# Side-chain variation in a minibinder directed at an H-family small, acid-soluble spore protein

The starting design is a helical minibinder of 83 residues that lays its third helix against the strands and adjoining loops of its target, a small, acid-soluble spore protein of the H family from Bacillota. All structures and binding effects described here are computed, and none comes from experiment.

Target sequence: MDRQTAEQIMKAPEKIEVQYQDVPVWIESVNETSAEVSVIGTKHRMKVPLSELEYTGRPIEAENIYGMQVEPE

Starting binder sequence: SLSDKKVSKLIENHSNRMDAIAPDIIAMGLSVKEKKKLIDRHIKTFENSLIKKAKSAKQRKDVKANFKALAVVIKHEIRVAAQ

The predicted pose of the binder on its target:
């Protein structure tokens, strides 16, 4: 993903999970070409290229627009 | 059978042991492919040890997810060190 997409995910009012090599991760911070991510359900952190981050699920913002329940606040 | 908190503690302990081994493997004079194979073999050993103790579906899911994630983390470190 590009930097602006990753920043939008970080700024989202709800937590949006992304994947790194099929492992769910949390974006902790983003710089120009990389992100620091935490591995969901573990204590591991990685610094990974933004180009290797992806999400395959529905955007949480779209589900929030329709009022559907997701991993919420 | 073990409680979910006990299984989580065992996962943490085995993960810490694997994290202690990983720098030695990364520093070896082996190819990236060979280092990844060694990580997979160690991960499989730790995972198999815990799967014998993880009897519930939730506990097995937690064990498998952790060691999948740990393999990805360490293989990423191998690739970064080679760059």
């Amino acid at each position: 993903m590009d930097r602006q997409t990753a920043e939008q995910i970080m700024k989202a009012p709800e937590k949006i999970e992304v994947q790194y090599q099929d492992v769910p991760v949390w974006i902790e911070s983003v710089n120009e070409t990389s992100a620091e991510v935490s591995v969901i359900g573990t204590k591991h952190r990685m610094k990974v290229p933004l180009s290797e981050l992806e999400y395959t699920g529905r955007p949480i913002e779209a589900e929030n627009i329709y009022g559907m329940q997701v991993e919420p606040e | 059978s073990l409680s979910d908190k006990k299984v989580s503690k065992l996962i943490e302990n085995h993960s810490n042991r694997m994290d202690a081994i990983a720098p030695d493997i990364i520093a070896m004079g082996l190819s990236v492919k060979e280092k990844k194979k060694l990580i997979d073999r160690h991960i499989k050993t730790f995972e198999n040890s815990l799967i014998k103790k993880a009897k519930s579906a939730k506990q097995r899911k937690d064990v498998k997810a952790n060691f999948k994630a740990l393999a990805v983390v360490i293989k990423h470190e191998i690739r970064v060190a080679a760059q």

Along helix 3, binder Lys68 rests against target Val23, and binder Val72 fits against target Tyr20, Gln21 and Val23. The neighbouring Val73 meets target His44 and Met46. Binder His76 lies against target Tyr20 and Val48 and forms a hydrogen bond to the backbone of Lys47. Near the end of the helix, Arg79 hydrogen-bonds to target Tyr20 and forms a salt bridge with Glu52. Each variant is made from, and compared with, the best design so far, called the parent.

1. K68R leaves predicted affinity about the same. The parent's lysine, on helix 3, leans on target Val23, whereas the arginine forms a salt bridge with target Asp22. The exchange of a nonpolar contact for a charge pair appears roughly even, perhaps because water competes for both charges. The starting design remains the parent.

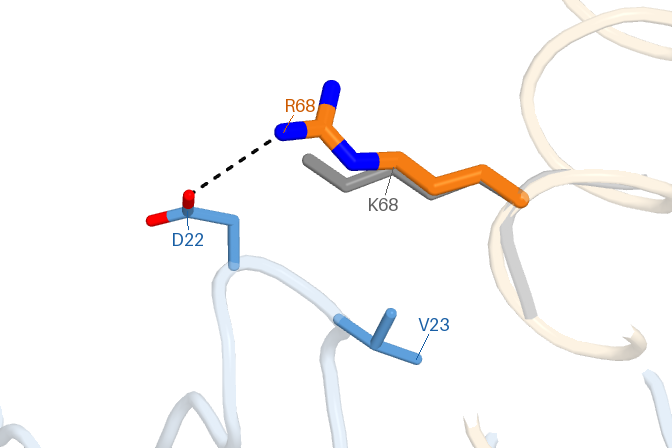
K68R is shown with target Asp22 and Val23, with the old side chain in gray, the new one in orange and target residues in blue. In every panel, a dashed line is a polar contact in that particular model; the text goes by what most predictions agree on, which may be fewer bonds.

2. E12N+A69E is predicted to bind much more weakly. In the parent, Glu12 on helix 1 grazes target Lys43, and Ala69 on helix 3 sits just within reach of target Val23, Val39 and Thr42. The variant cannot be placed reliably on the target, so its contacts are unknown. A charged glutamate plausibly fits poorly in the partly nonpolar space beside the alanine, although the effects of the two edits are not separated. Neither is kept.

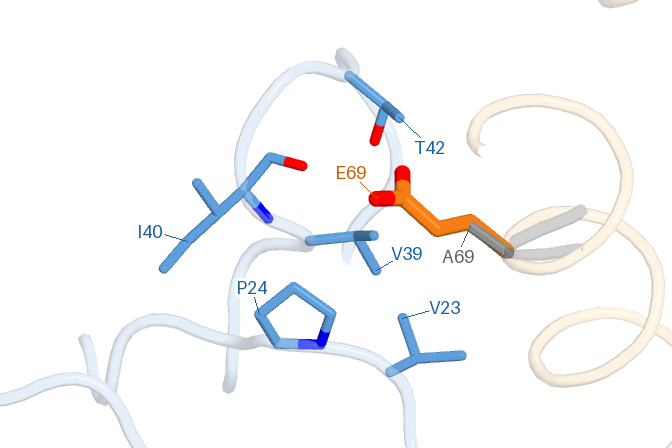
A69E is laid onto the parent's pose beside target Val23, Pro24, Val39, Ile40 and Thr42.

3. With E12S, predicted affinity is essentially unchanged. The binder shifts on the target, and the glutamate's marginal contact with target Lys43 gives way to an equally marginal one between serine and target Tyr66. The negative charge at binder position 12 therefore seems to contribute little, and the parent is retained.

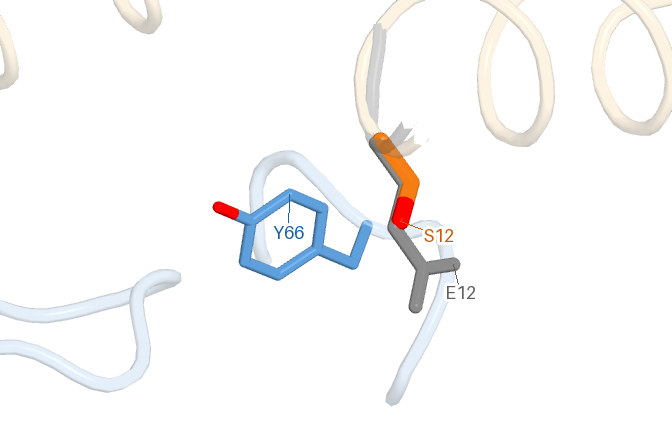
E12S appears beside target Tyr66, with the parent laid onto the new pose.

4. R79F performs about as well as the parent in silico. The arginine's hydrogen bond to target Tyr20 and salt bridge with Glu52 both disappear, and the phenylalanine finds no lasting partner. These polar links near the helix end may be worth little more than the hydration and side-chain freedom given up to form them. The edit is not adopted.

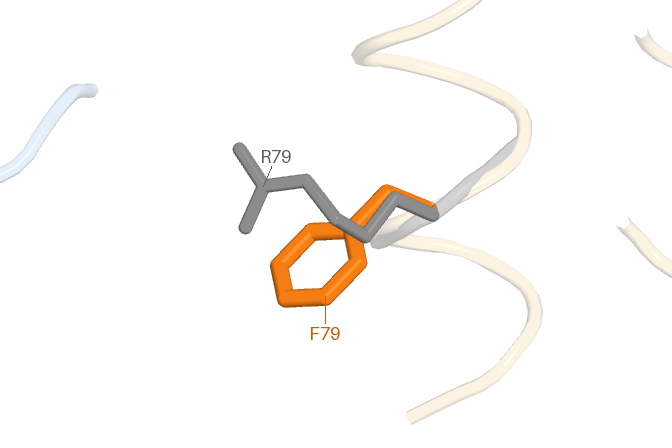
R79F is shown with the parent laid onto the new pose and no target residue near enough to draw.

5. E12Q makes no appreciable difference to predicted affinity. Glutamine preserves the length of the glutamate without its charge; the pose shifts, and the faint contact with target Lys43 is lost without a stable replacement. This agrees with the serine variant in suggesting that the interface depends little on binder Glu12. The parent stays the same.

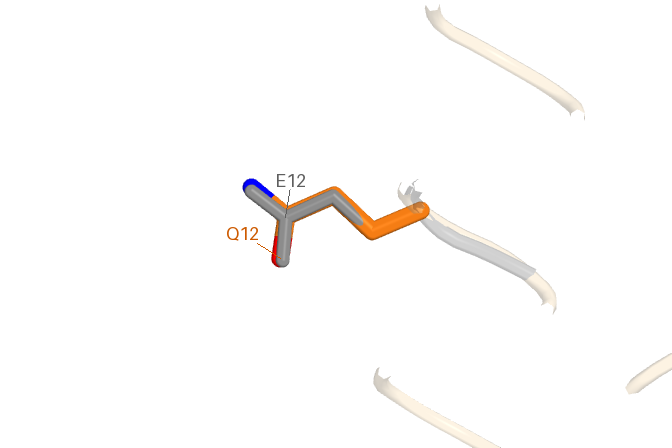
E12Q is shown with the parent superimposed on the new pose and no target residue within drawing range.

6. H76L causes predicted affinity to fall sharply. The parent's histidine combines ring packing against target Tyr20 and Val48 with a hydrogen bond to the backbone of Lys47. Leucine offers nonpolar bulk but has neither a flat ring nor a side-chain group able to bond to that strand. Either loss could matter, but the variant has no dependable pose from which to judge. His76 is retained.

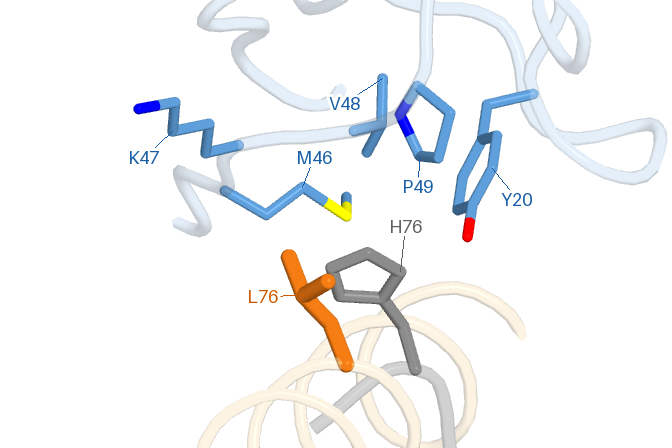
H76L is shown among target Tyr20, Met46, Lys47, Val48 and Pro49.

7. Predicted affinity rises with D62A. The aspartate on helix 3 has no persistent contact with the target, whereas the alanine lies against Met68 in a target loop. The pose shifts, and binder Asp4, Val7 and Lys58 also come to rest on that methionine. Replacing a strongly hydrated carboxylate with a small nonpolar group probably lets the methionine settle against helices 1 and 3. This variant becomes the parent.

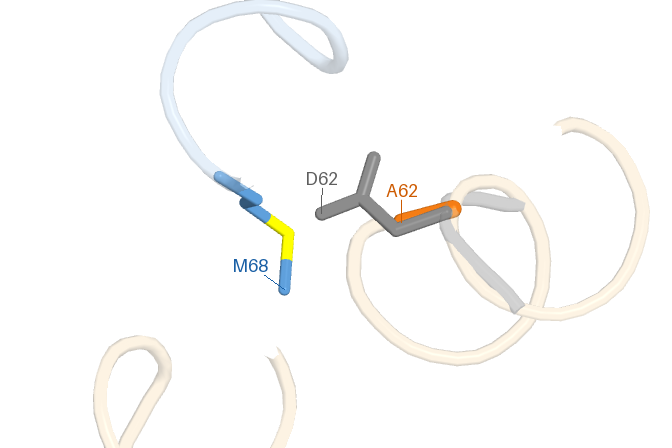
D62A appears beside target Met68, with the previous binder laid onto the new pose.

8. V7E+N66V is predicted to bind much more tightly. On helix 1, Glu7 maintains the valine's contact with target Met68, presumably through its methylene groups. On helix 3, Asn66 brushes target Gly41 and Thr42, while Val66 only skims Gly41. The new contacts arise elsewhere, as binder Asp19 meets target His44 and binder Leu70 meets target Thr42. A less polar residue at position 66 may help this target loop seat against the binder, but neither edit is tested alone. Both are carried forward, with D62A, in the new parent.

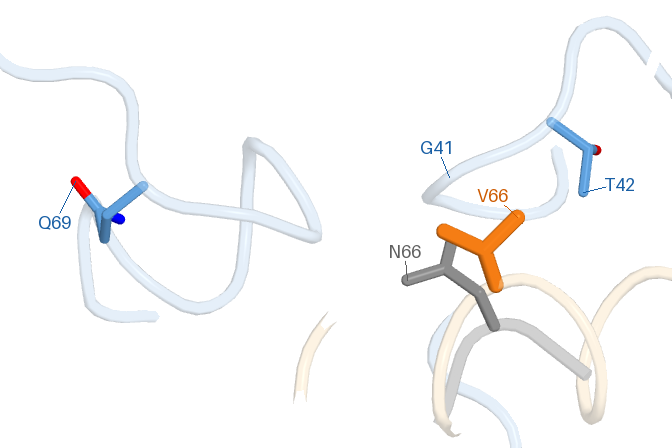
N66V is shown with target Gly41, Thr42 and Gln69.

9. E77R underperforms the new parent in silico. Glu77 on helix 3 makes only glancing contact with target His44, and the arginine forms a hydrogen bond to it, but binder Leu70 loses its contact with target Thr42. The longer, oppositely charged side chain may disturb the neighbouring loop at a cost that the hydrogen bond does not repay. The edit is dropped.

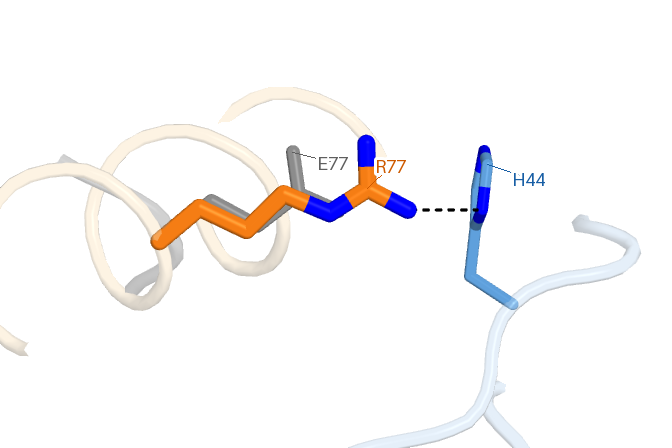
E77R is shown beside target His44.

10. K58H holds predicted affinity near that of the parent. Lys58, early in helix 3, lies against target Gln69; the histidine instead rests on target Gly67 and hydrogen-bonds to its backbone. One way of engaging this loop seems to substitute for the other, and the parent keeps its lysine.

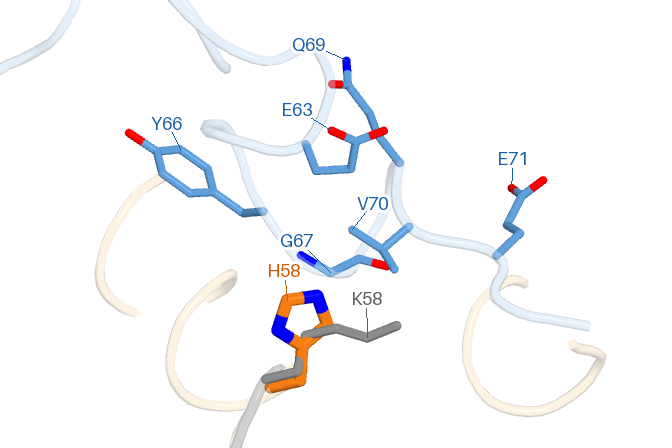
K58H is shown with target Glu63, Tyr66, Gly67, Gln69, Val70 and Glu71.

11. For S8A+V73I, predicted affinity is much lower. Ala8 on helix 1 makes fuller contact with target Met68 than the serine does, and binder Val66 gains a contact with target Tyr66. However, where Val73 fits against target Val39, His44 and Met46, isoleucine keeps only Val39 and His44. Binder Asp19 and Leu70 also lose their packing against target His44 and Thr42, respectively. The larger residue at position 73 may wedge a close-fitting region apart, though a contribution from S8A cannot be excluded. Both edits are discarded.

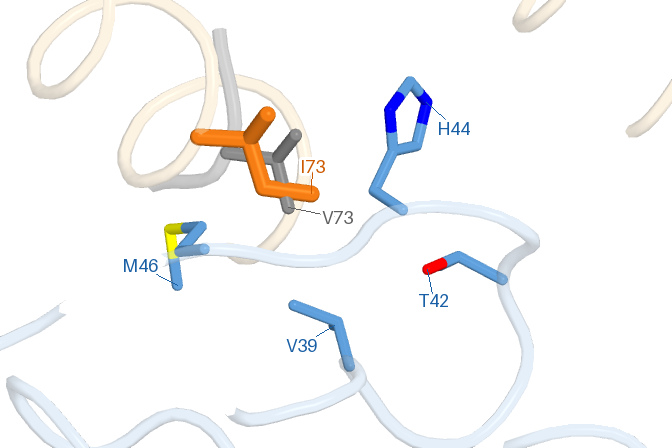
V73I is shown among target Val39, Thr42, His44 and Met46.

12. D19E+A57E also lowers predicted affinity by a large margin. The parent's Asp19, on helix 1, both hydrogen-bonds to target His44 and lies closely against it. Glutamate preserves the bond but not the packing, and binder Leu70 parts from target Thr42. Position 57 on helix 3 has no sustained target contact as either residue. The extra methylene at position 19 is thus a plausible cause, but an indirect effect of A57E remains possible. The parent is unchanged.

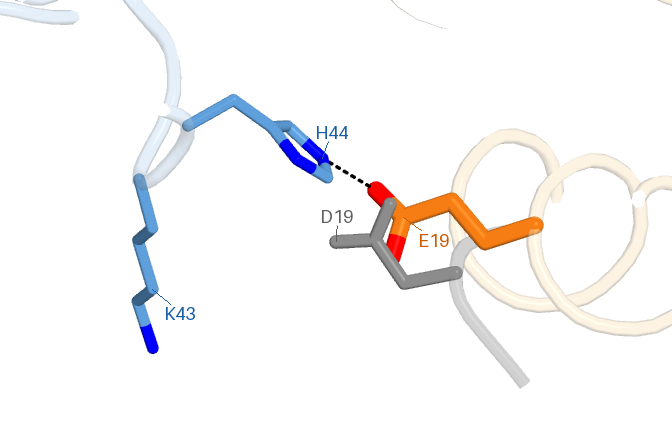
D19E is shown with target Lys43 and His44.

13. V73T is predicted to bind more weakly. Threonine has nearly the shape of valine, with a hydroxyl in place of a methyl group, yet it retains contact only with target His44 and loses Val39 and Met46. Those nonpolar strand residues probably offer the hydroxyl little in return for the water it must shed. The binder keeps Val73.

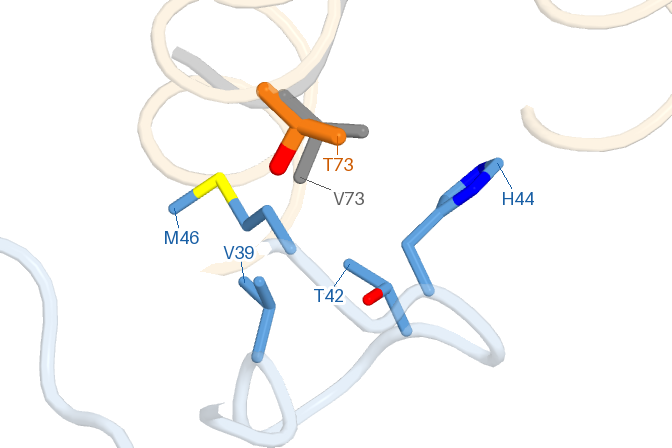
V73T is shown with target Val39, Thr42, His44 and Met46.

14. E77Q gives about the same predicted affinity as the parent. Glutamine, like glutamate, lies at the fringe of target His44, while binder Lys68 gains a hydrogen bond to the backbone of target Asp22. The negative charge appears dispensable, which suggests that the earlier arginine is penalized for its size or positive charge. The edit is not taken forward.

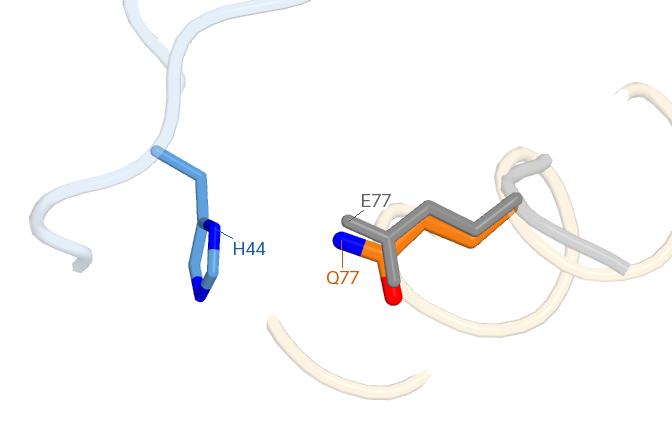
E77Q is shown next to target His44.

15. Predicted affinity falls with F46L. This position lies on binder helix 2, and neither side chain engages the target consistently, so direct contacts do not explain the result. Binder Asp19 does lose its packing against target His44, hinting that the larger phenylalanine helps hold the helices in their binding arrangement. Phe46 stays in the parent.

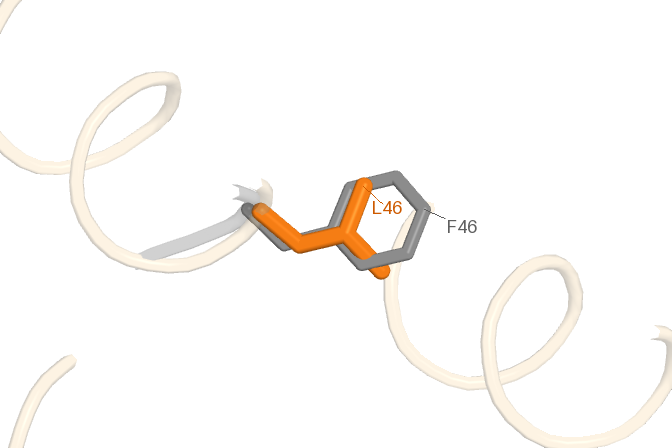
F46L is shown with no target residue close enough to be drawn.

16. I74H outperforms the parent in silico. The isoleucine on helix 3 makes no stable target contact, whereas the histidine lightly touches target His44, and binder Lys68 gains a hydrogen bond to the backbone of target Asp22. A polar ring may suit the surroundings of His44 better than an aliphatic chain. The contacts explain the gain only in part, since the same Lys68 bond accompanies E77Q without benefit. The edit is kept.

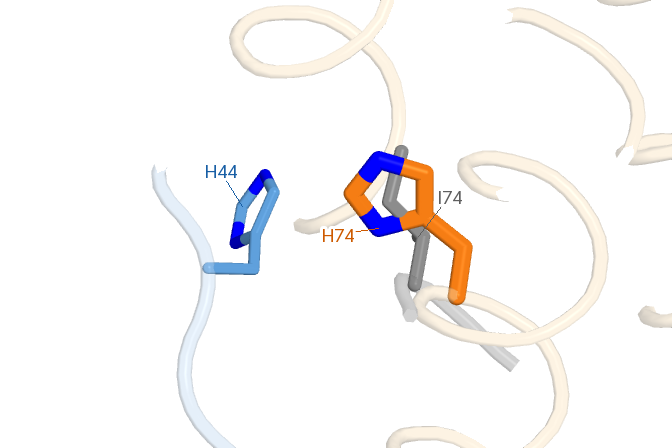
I74H is shown beside target His44.

The best design of the series is V7E+D62A+N66V+I74H. It has a confidently modelled interface and is predicted to bind much more tightly than the starting design.

Final binder sequence: SLSDKKESKLIENHSNRMDAIAPDIIAMGLSVKEKKKLIDRHIKTFENSLIKKAKSAKQRKAVKAVFKALAVVHKHEIRVAAQ

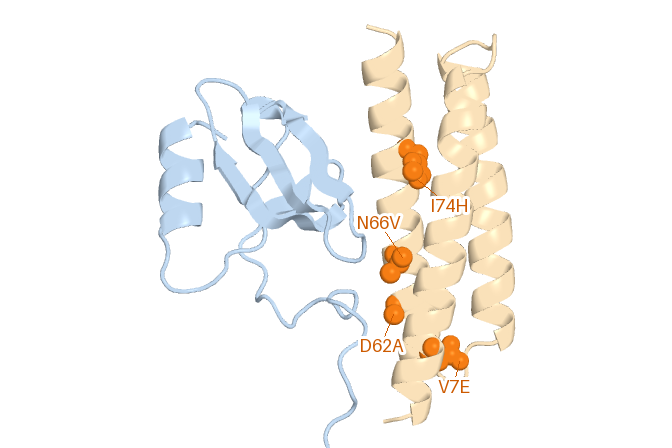
The final complex is shown with the target in pale blue, the binder in pale orange and the side chains that differ from the start as orange spheres.

Against this target, the predictions favor a helix that presents closely fitted, mostly nonpolar side chains. In the final design, binder Val72 meets target Tyr20, Gln21 and Val23, binder Val73 meets target Val39, His44 and Met46, and binder Leu70 meets target Thr42. Bonds to the target backbone flank this patch, from binder Lys68 to Asp22 and from binder His76 to Lys47. Helix 1 adds Asp19 against target His44 and Ile11 against target Met68, while binder Ala65 contacts target Ile65.

Among the residues tried, the binder fares best in silico with histidine at positions 74 and 76, a small nonpolar residue at 62, valine at 73, phenylalanine at 46, and Glu7 together with Val66. Positions 12, 58, 68 and 79 tolerate the single edits tested. The predictions argue against leucine at 46 or 76, a hydroxyl at 73 and arginine at 77. They also caution against larger side chains at 19, 69 and 73, although that evidence comes from paired edits. Overall, they favor preserving the close fit around target Thr42, His44 and Met46 over adding an isolated hydrogen bond or salt bridge.